Editing a minibinder against 5-formyltetrahydrofolate cyclo-ligase

The binder covers a mostly helical surface of 5-formyltetrahydrofolate cyclo-ligase from a Rhodothermaceae bacterium, where alanines, a leucine and a tryptophan lie among arginines and a glutamate. It is a 63-residue minibinder that meets this surface with two helices and their adjoining loops.

Target sequence: MVPNKSTLRSRCRAARRSLTGEEYRSECRRIVARAASLPQLLEARTVLSYWPKIEAREIDIRPLNCWLRAQGYTVLLPIIEPYSKRPRMHWGSFDHEGSFVVNRWDISEPASRSNTPAEGIDLVVVPGLGFDLSGHRIGYGGGFYDTLFEHVDSFKLGMVIDDCLLENLPADPHDVPVNCIVTGSRTLYLDQQ

Starting binder: MSFKNLTPAERRARRRKLLKHFIEWKFADVNEDSPKEDKNMLNKLKEELAELEAQEAEDKRKA

Folding the sequences together gives this model.
Amino acid sequence: MVPNKSTLRSRCRAARRSLTGEEYRSECRRIVARAASLPQLLEARTVLSYWPKIEAREIDIRPLNCWLRAQGYTVLLPIIEPYSKRPRMHWGSFDHEGSFVVNRWDISEPASRSNTPAEGIDLVVVPGLGFDLSGHRIGYGGGFYDTLFEHVDSFKLGMVIDDCLLENLPADPHDVPVNCIVTGSRTLYLDQQ
Amino acid sequence: MSFKNLTPAERRARRRKLLKHFIEWKFADVNEDSPKEDKNMLNKLKEELAELEAQEAEDKRKA
């Protein structure tokens, strides 16, 4: 029997808090390295990434974002629609670390939207508190990525610490699993939707 | 979509170049005194780079 999502969120948050600063940095370095070796990332030209909340121990993808930008990739970051009844996400270009605004949810966003259409996104890096072996994730509860995946059919890459890679999650029929998960110790390609 | 204009061989060569640069950029300071996990990751990346180099050599043979 699979525990409910609230219980799993608590366990994953505890797992994140249990890491020392050094362990967290080492795991993030290894996760970024595994992502950097993926053919799907190396062959991409436009990546929808994210900007991590380090204080929440989100995977620190900032070195990867900077490296991709330096190699000529278009790196997009989410912009959250402030007053939509449905969770909606747009995106803007990442140019450099100093060009962000902070939205009302305390999330750093690009200052302006990009004209890149959804069909132009080659890969999405999907944050999550936990992922299971089927590619389902526990997010922070906003539903923004679930809504995004109704319109974006790109390769989906999840990143998570080893201790938050779970055997099973409760999943809704409409949940879209990721295509690949990387942890500090593993790279898992999963069945496509 | 972004790779519609590249052949599979060109995609593999681009991957090799990018991975080599990433290793040199991110792992340049890893040595025998580095944490075991970092040394193991560097070795894994070097193995993957070697595989891409072998694939590129095979691609050139078939061209």

All structures and outcomes here come from computation, and none from experiment. Each variant is built on and compared with the current lead, initially the starting binder, and edits always name binder positions.

Does F3N+L18Y+F27D improve binding to the target?

Prediction: No, it is a large regression. In the current lead, Phe3 rests on target residues Glu43 to Arg45, Phe27 on target Ala33, and Leu18 among target Leu42, Trp67, Gln71 and Tyr73. Making all three more polar probably spoils this packing, but the variant cannot be placed reliably on the target.

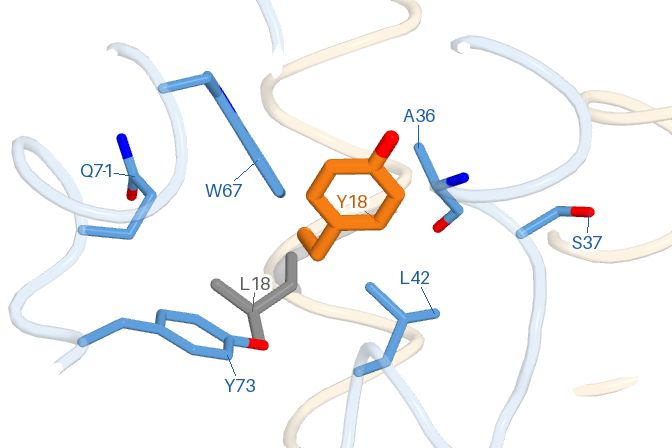
L18Y overlaid on the earlier pose near target Leu42, Trp67, Gln71 and Tyr73, with the old side chain gray, the new one orange and target residues blue. These views use one predicted model apiece and draw its polar contacts as dashes; the discussion ignores those that don't recur across predictions.

True or false: F27W+D38P+E48P would cost the binder some of its binding.

Prediction: True, modelled binding drops. In the current lead's second helix, Asp38 forms a salt bridge with target Arg29, and Glu48 a hydrogen bond with target Ser37. Proline's side chain can do neither and tends to disrupt helices. That is a plausible cause, though the pose is uncertain and the larger ring at 27 may contribute.

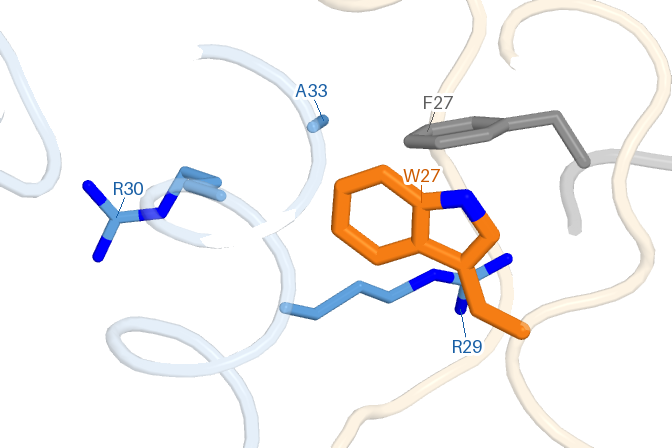
F27W overlaid on the earlier pose near target Arg29, Arg30 and Ala33.

Pick the word for binding with K26A+E37G: stronger or weaker?

Prediction: Stronger, by a large computed margin. Binder Ala26 keeps the backbone hydrogen bond to target Arg29, while Gly37 only grazes target Arg30, where glutamate had packed. Binder His21 gains packing and a hydrogen bond with target Gln71. Removing a lysine near arginines may ease repulsion, but neither edit is tested alone. This variant becomes the current lead.

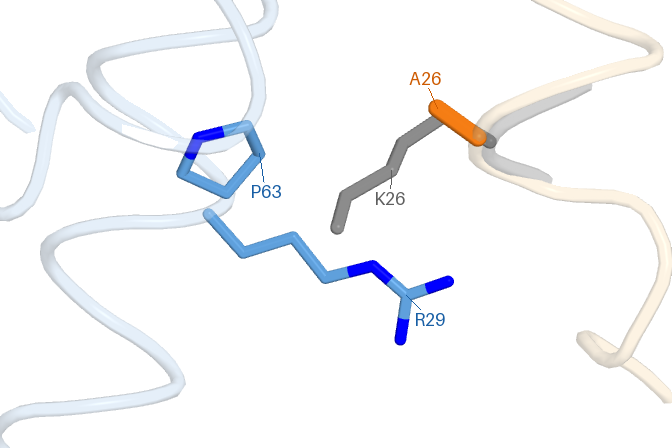
K26A with target Arg29 and Pro63.

Does F3L+L18M gain or lose affinity compared with the current lead?

Prediction: It loses modelled affinity. Binder Met18 touches the same residues as leucine did, and Leu3 reaches target Glu43 and Ala44 as well as Arg45. Binder Trp25 picks up target Cys66, while His21 stops packing against target Gln71. These mixed shifts do not clearly explain the loss.

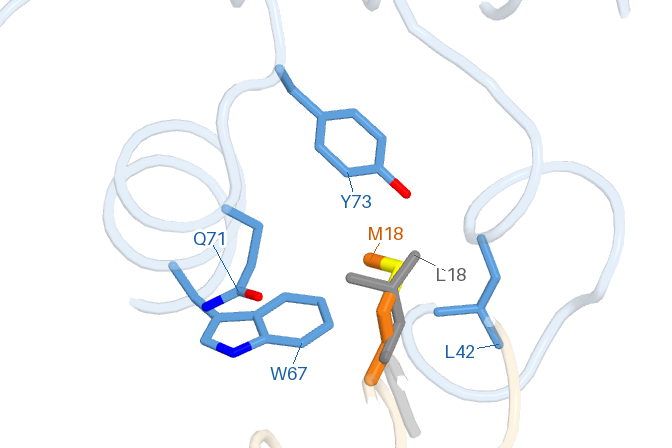
L18M among target Leu42, Trp67, Gln71 and Tyr73.

If we swap in M41I+E48D, does the binder hold onto the target any differently?

Prediction: Yes, it is expected to hold on better. Binder Ile41 lies against target Arg30, Ala33 and Arg34, as methionine did, while the shorter Asp48 gives up the hydrogen bond to target Ser37. Binder Leu45 gains contact with target Ala33, and Phe22 leaves target Val32. A less flexible hydrophobic side chain may suit position 41, though the credit cannot be divided. Both edits are carried forward.

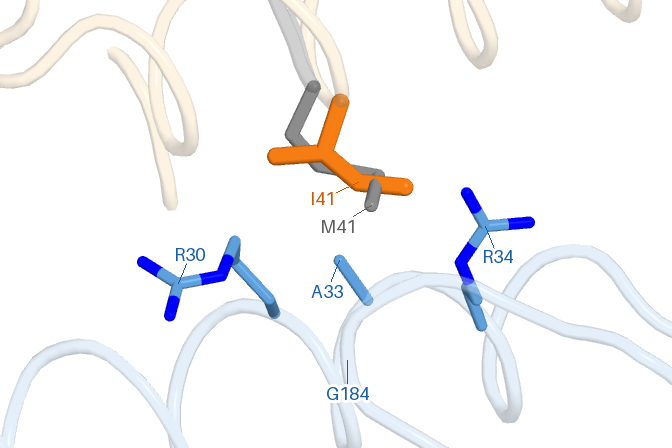
M41I against target Arg30, Ala33 and Arg34.

Does L6M+F27L represent an improvement in binding?

Prediction: No, it is a large regression. The binder's loop residue Phe27 lies against target Arg29 and Ala33, whereas Leu27 finds no lasting contact here. Binder Arg11 also loses its salt bridge to target Glu43. Position 6 has no steady partner before or after, but that does not rule out an indirect effect of L6M.

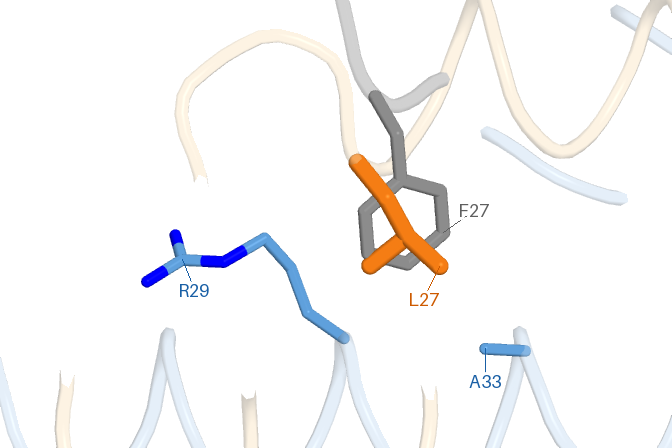
F27L beside target Arg29 and Ala33.

True or false: F22Y+D33N+D48I would cost the binder some binding.

Prediction: False; it gains binding in the model. Tyr22, in the binder's first helix, keeps an aromatic ring against target Ala33, Ala36 and Trp67, and positions 33 and 48 still make little or no contact. Binder Arg14 adds a hydrogen bond to the backbone of target Ala44, and binder Lys44 moves away from the like charge of target Arg34. These indirect changes may explain the gain. All three edits join the current lead.

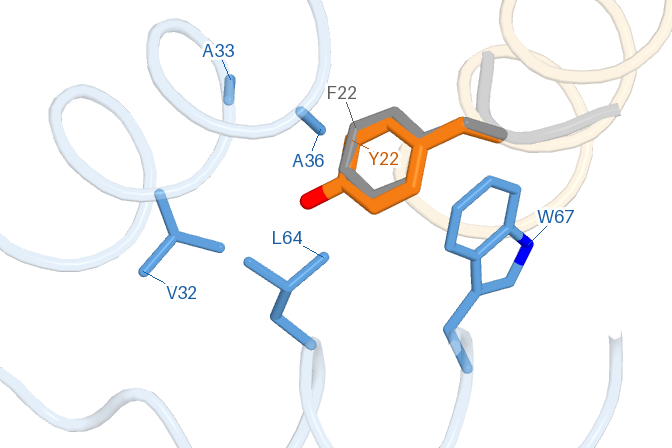
F22Y with target Ala33, Ala36 and Trp67.

Which word fits binding with F3W+D38L: stronger or weaker?

Prediction: Weaker, by a wide computed margin, and with no dependable pose. In the current lead, Phe3 touches target Arg45, while Asp38 hydrogen-bonds to target Ser26 and pairs with target Arg29. Leucine can make neither polar interaction, although this variant alone cannot assign the blame.

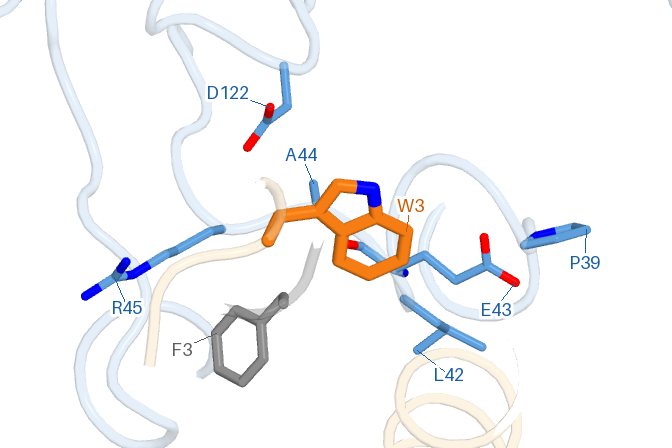
F3W overlaid on the earlier pose near target Glu43, Ala44 and Arg45.

Explain whether F3W+F27L+D38L gains or loses affinity relative to the current lead.

Prediction: It loses a great deal of modelled affinity. The binder gives up both the ring at 27 and the carboxylate at 38 that met target Arg29. Poorer engagement of that arginine is a reasonable inference, but the new contacts are too uncertain to read.

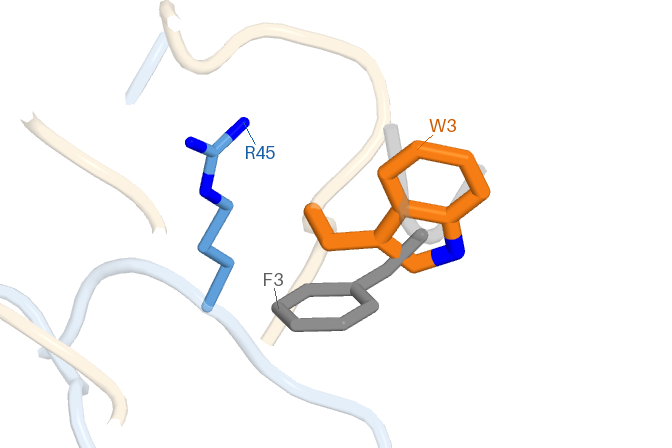
F3W overlaid on the earlier pose beside target Arg45.

With F3W+K36P swapped in, does the binder hold on any differently?

Prediction: Not really; its computed hold is about the same. Binder Trp3 rests on target Arg45 as phenylalanine did, and position 36 has no steady contact either way. Binder Asp38 adds a salt bridge to target Arg25 without evident benefit. Tryptophan appears tolerated at 3, but the current lead stays.

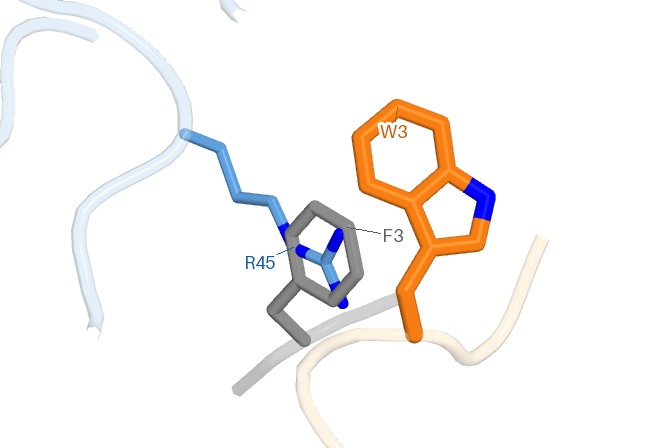
F3W beside target Arg45.

Is F3W+D38L+Q55E an improvement in binding?

Prediction: No, it is a large regression, with no trustworthy pose. Binder Gln55 had no steady partner and Trp3 was just tolerated, so suspicion falls on losing Asp38's bonds to target Ser26 and Arg29.

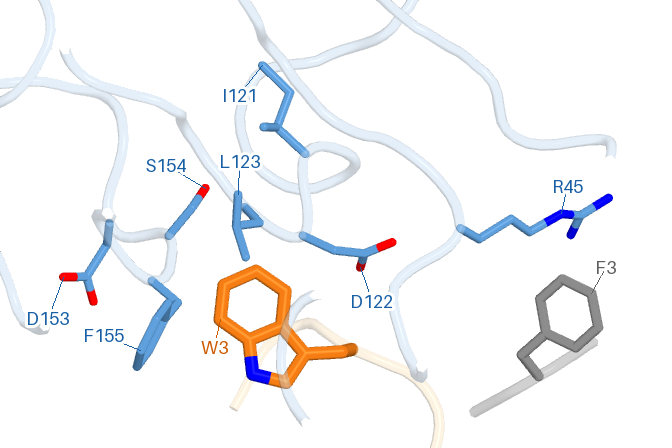
F3W overlaid on the earlier pose near target Arg45, Asp122 and Phe155.

True or false: L19F+I41E would cost the binder part of its binding.

Prediction: True, and the computed loss is large. Binder Glu41 keeps contact with target Arg30 but loses Arg34, while Phe19 spreads from target Ser37 onto Ala36. Binder Phe3 shifts, Arg11 stops packing against target Glu43, and Arg14 loses its bond to the backbone of target Leu42. Glutamate forms no salt bridge here, suggesting that these arginines offer position 41 mainly their hydrocarbon stems. The bulkier Phe19 may also displace the first helix.

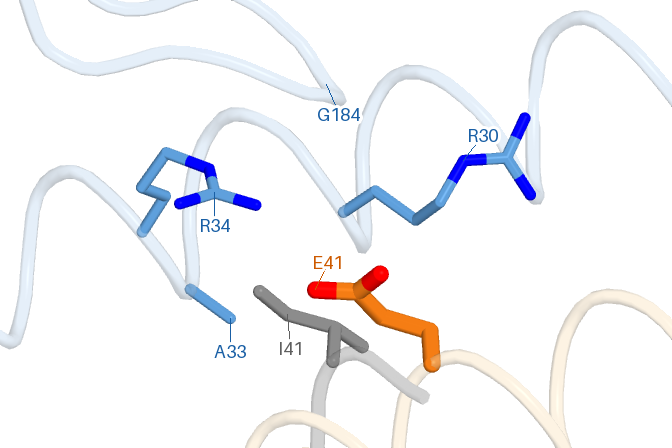
I41E near target Arg30, Ala33 and Arg34.

Choose the word for binding with F3W+F27L: stronger or weaker?

Prediction: Neither; modelled binding is about equal, and the current lead stays. Binder Trp3 touches target Glu43 as well as Arg45, and Leu27 keeps target Arg29 but loses Ala33. Leucine is thus tolerated at 27 in this setting. This variant differs from the far poorer F3W+F27L+D38L only by retaining Asp38, which isolates D38L as damaging.

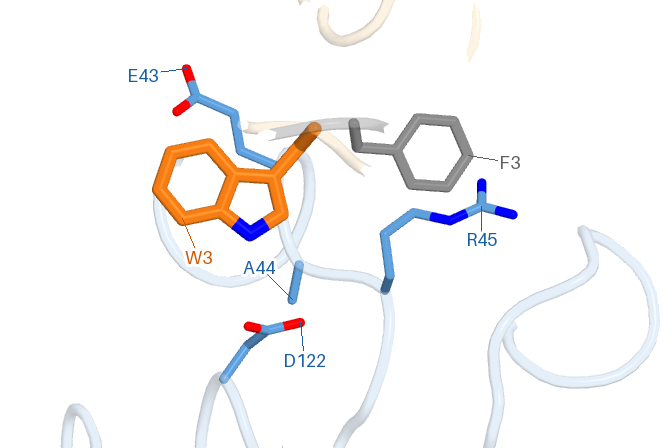
F3W with target Glu43, Ala44 and Arg45.

Compared with the current lead, does F27L+D38L gain or lose affinity?

Prediction: It loses modelled affinity heavily, and its placement is unreliable. Keeping binder Phe3 offers no rescue, which fits a need for Asp38's polar contacts with target Ser26 and Arg29.

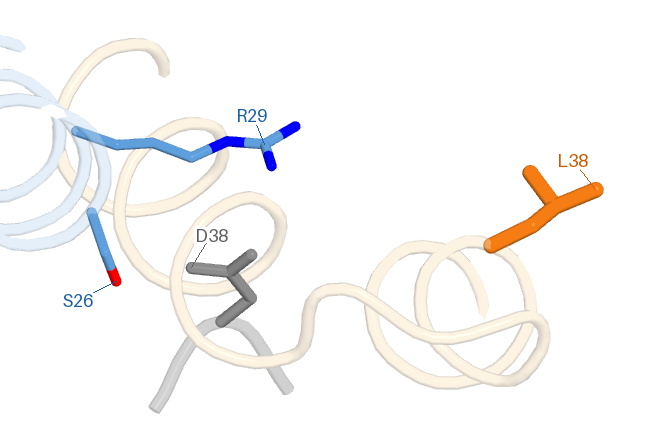
D38L overlaid on the earlier pose near target Ser26 and Arg29.

If we swap in R14L+I41F, does the binder's hold change?

Prediction: Yes, it is expected to lose much of its hold. Binder Arg14 donates hydrogen bonds to the backbone of target Leu42 and Ala44, whereas Leu14 makes no lasting contact. Binder Phe41 covers target Arg30 and Arg34 and adds Ala33, while Leu18 leaves target Tyr73. The missing hydrogen bonds are a likely cause, though bulk at 41 could contribute.

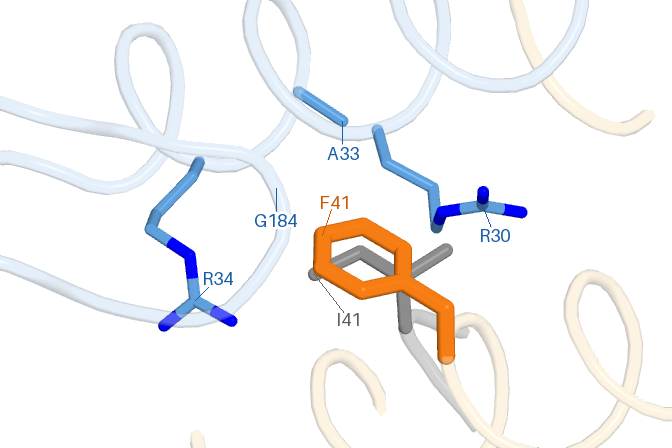
I41F against target Arg30, Ala33 and Arg34.

Does F27L+D38L+L42A improve binding?

Prediction: No, it is a large regression. The binder's own Leu42, in the second helix, had no steady target contact, and trimming it does not offset the loss of Asp38. With no credible pose, the missing bonds to target Ser26 and Arg29 remain the simplest explanation.

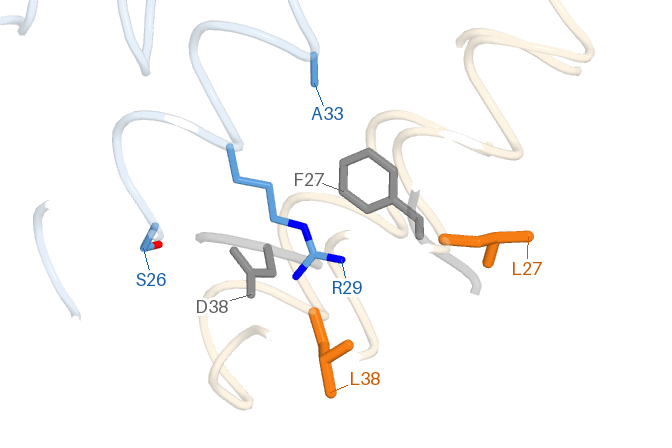
D38L and F27L overlaid on the earlier pose near target Ser26, Arg29 and Ala33.

True or false: Y22L+F27W+D29Q would cost the binder some binding.

Prediction: True, computed binding falls sharply. Binder Leu22 keeps target Ala36 and Trp67 but trades Ala33 for Ser37. In the binder's loop, Trp27 finds no steady partner, and neutral Gln29 loses the salt bridge to target Arg29. Binder Arg14 also loses its bond to target Ala44. Any of these changes could contribute.

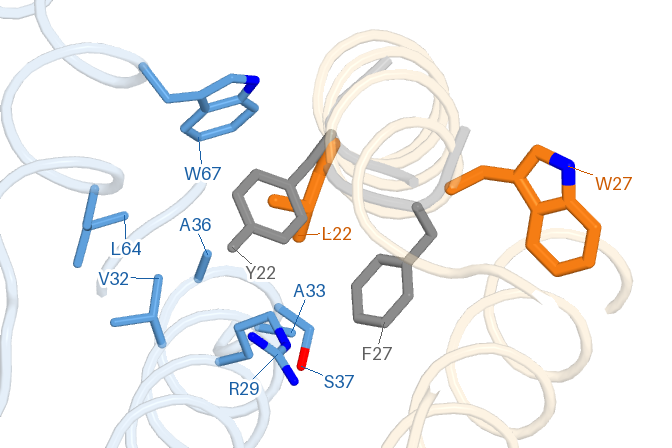
Y22L and F27W with target Arg29, Ala33, Ala36, Ser37 and Trp67.

The best design overall carries F22Y+K26A+D33N+E37G+M41I+E48I relative to the start. It is predicted to bind far better than the starting binder, through a confidently modelled interface.

Final binder: MSFKNLTPAERRARRRKLLKHYIEWAFADVNENSPKGDKNILNKLKEILAELEAQEAEDKRKA

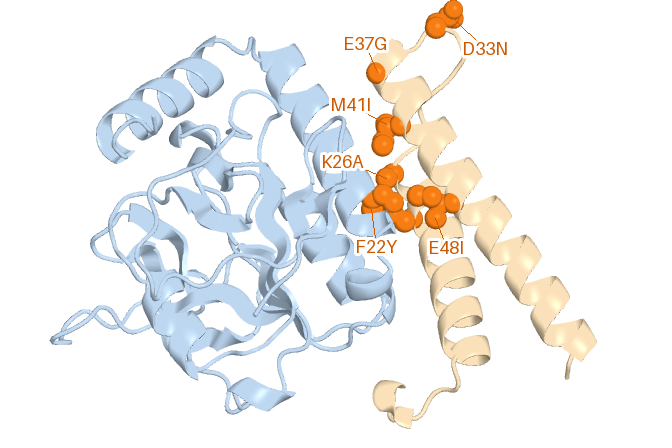
The whole final complex, with the target pale blue, the binder pale orange and side chains that differ from the start as orange spheres.

The predictions favor a hydrophobic first-helix face around target Trp67, with leucine at binder position 18, aromatic rings at 22 and 25, and a hydrogen bond from His21. Beside it, binder Arg11 and Arg15 pair with target Glu43, and Arg14 bonds to the target backbone. Positions 11, 15, 21 and 25 are never edited, so their roles rest on modelled contacts alone.

At the target's arginine-rich helix, the best-supported preference is aspartate at binder position 38, joined by binder Asp29 in pairing with target Arg29. The favored design also has isoleucine at 41, phenylalanine at 27 and small residues at 26 and 37, while position 3 accepts phenylalanine or tryptophan. Above all, the predictions argue against leucine at 38. More tentatively, because the edits come in groups, they disfavor removing Arg14 or Asp29, replacing Leu18, losing the ring at 22, placing glutamate or phenylalanine at 41, and putting proline at 38 or 48.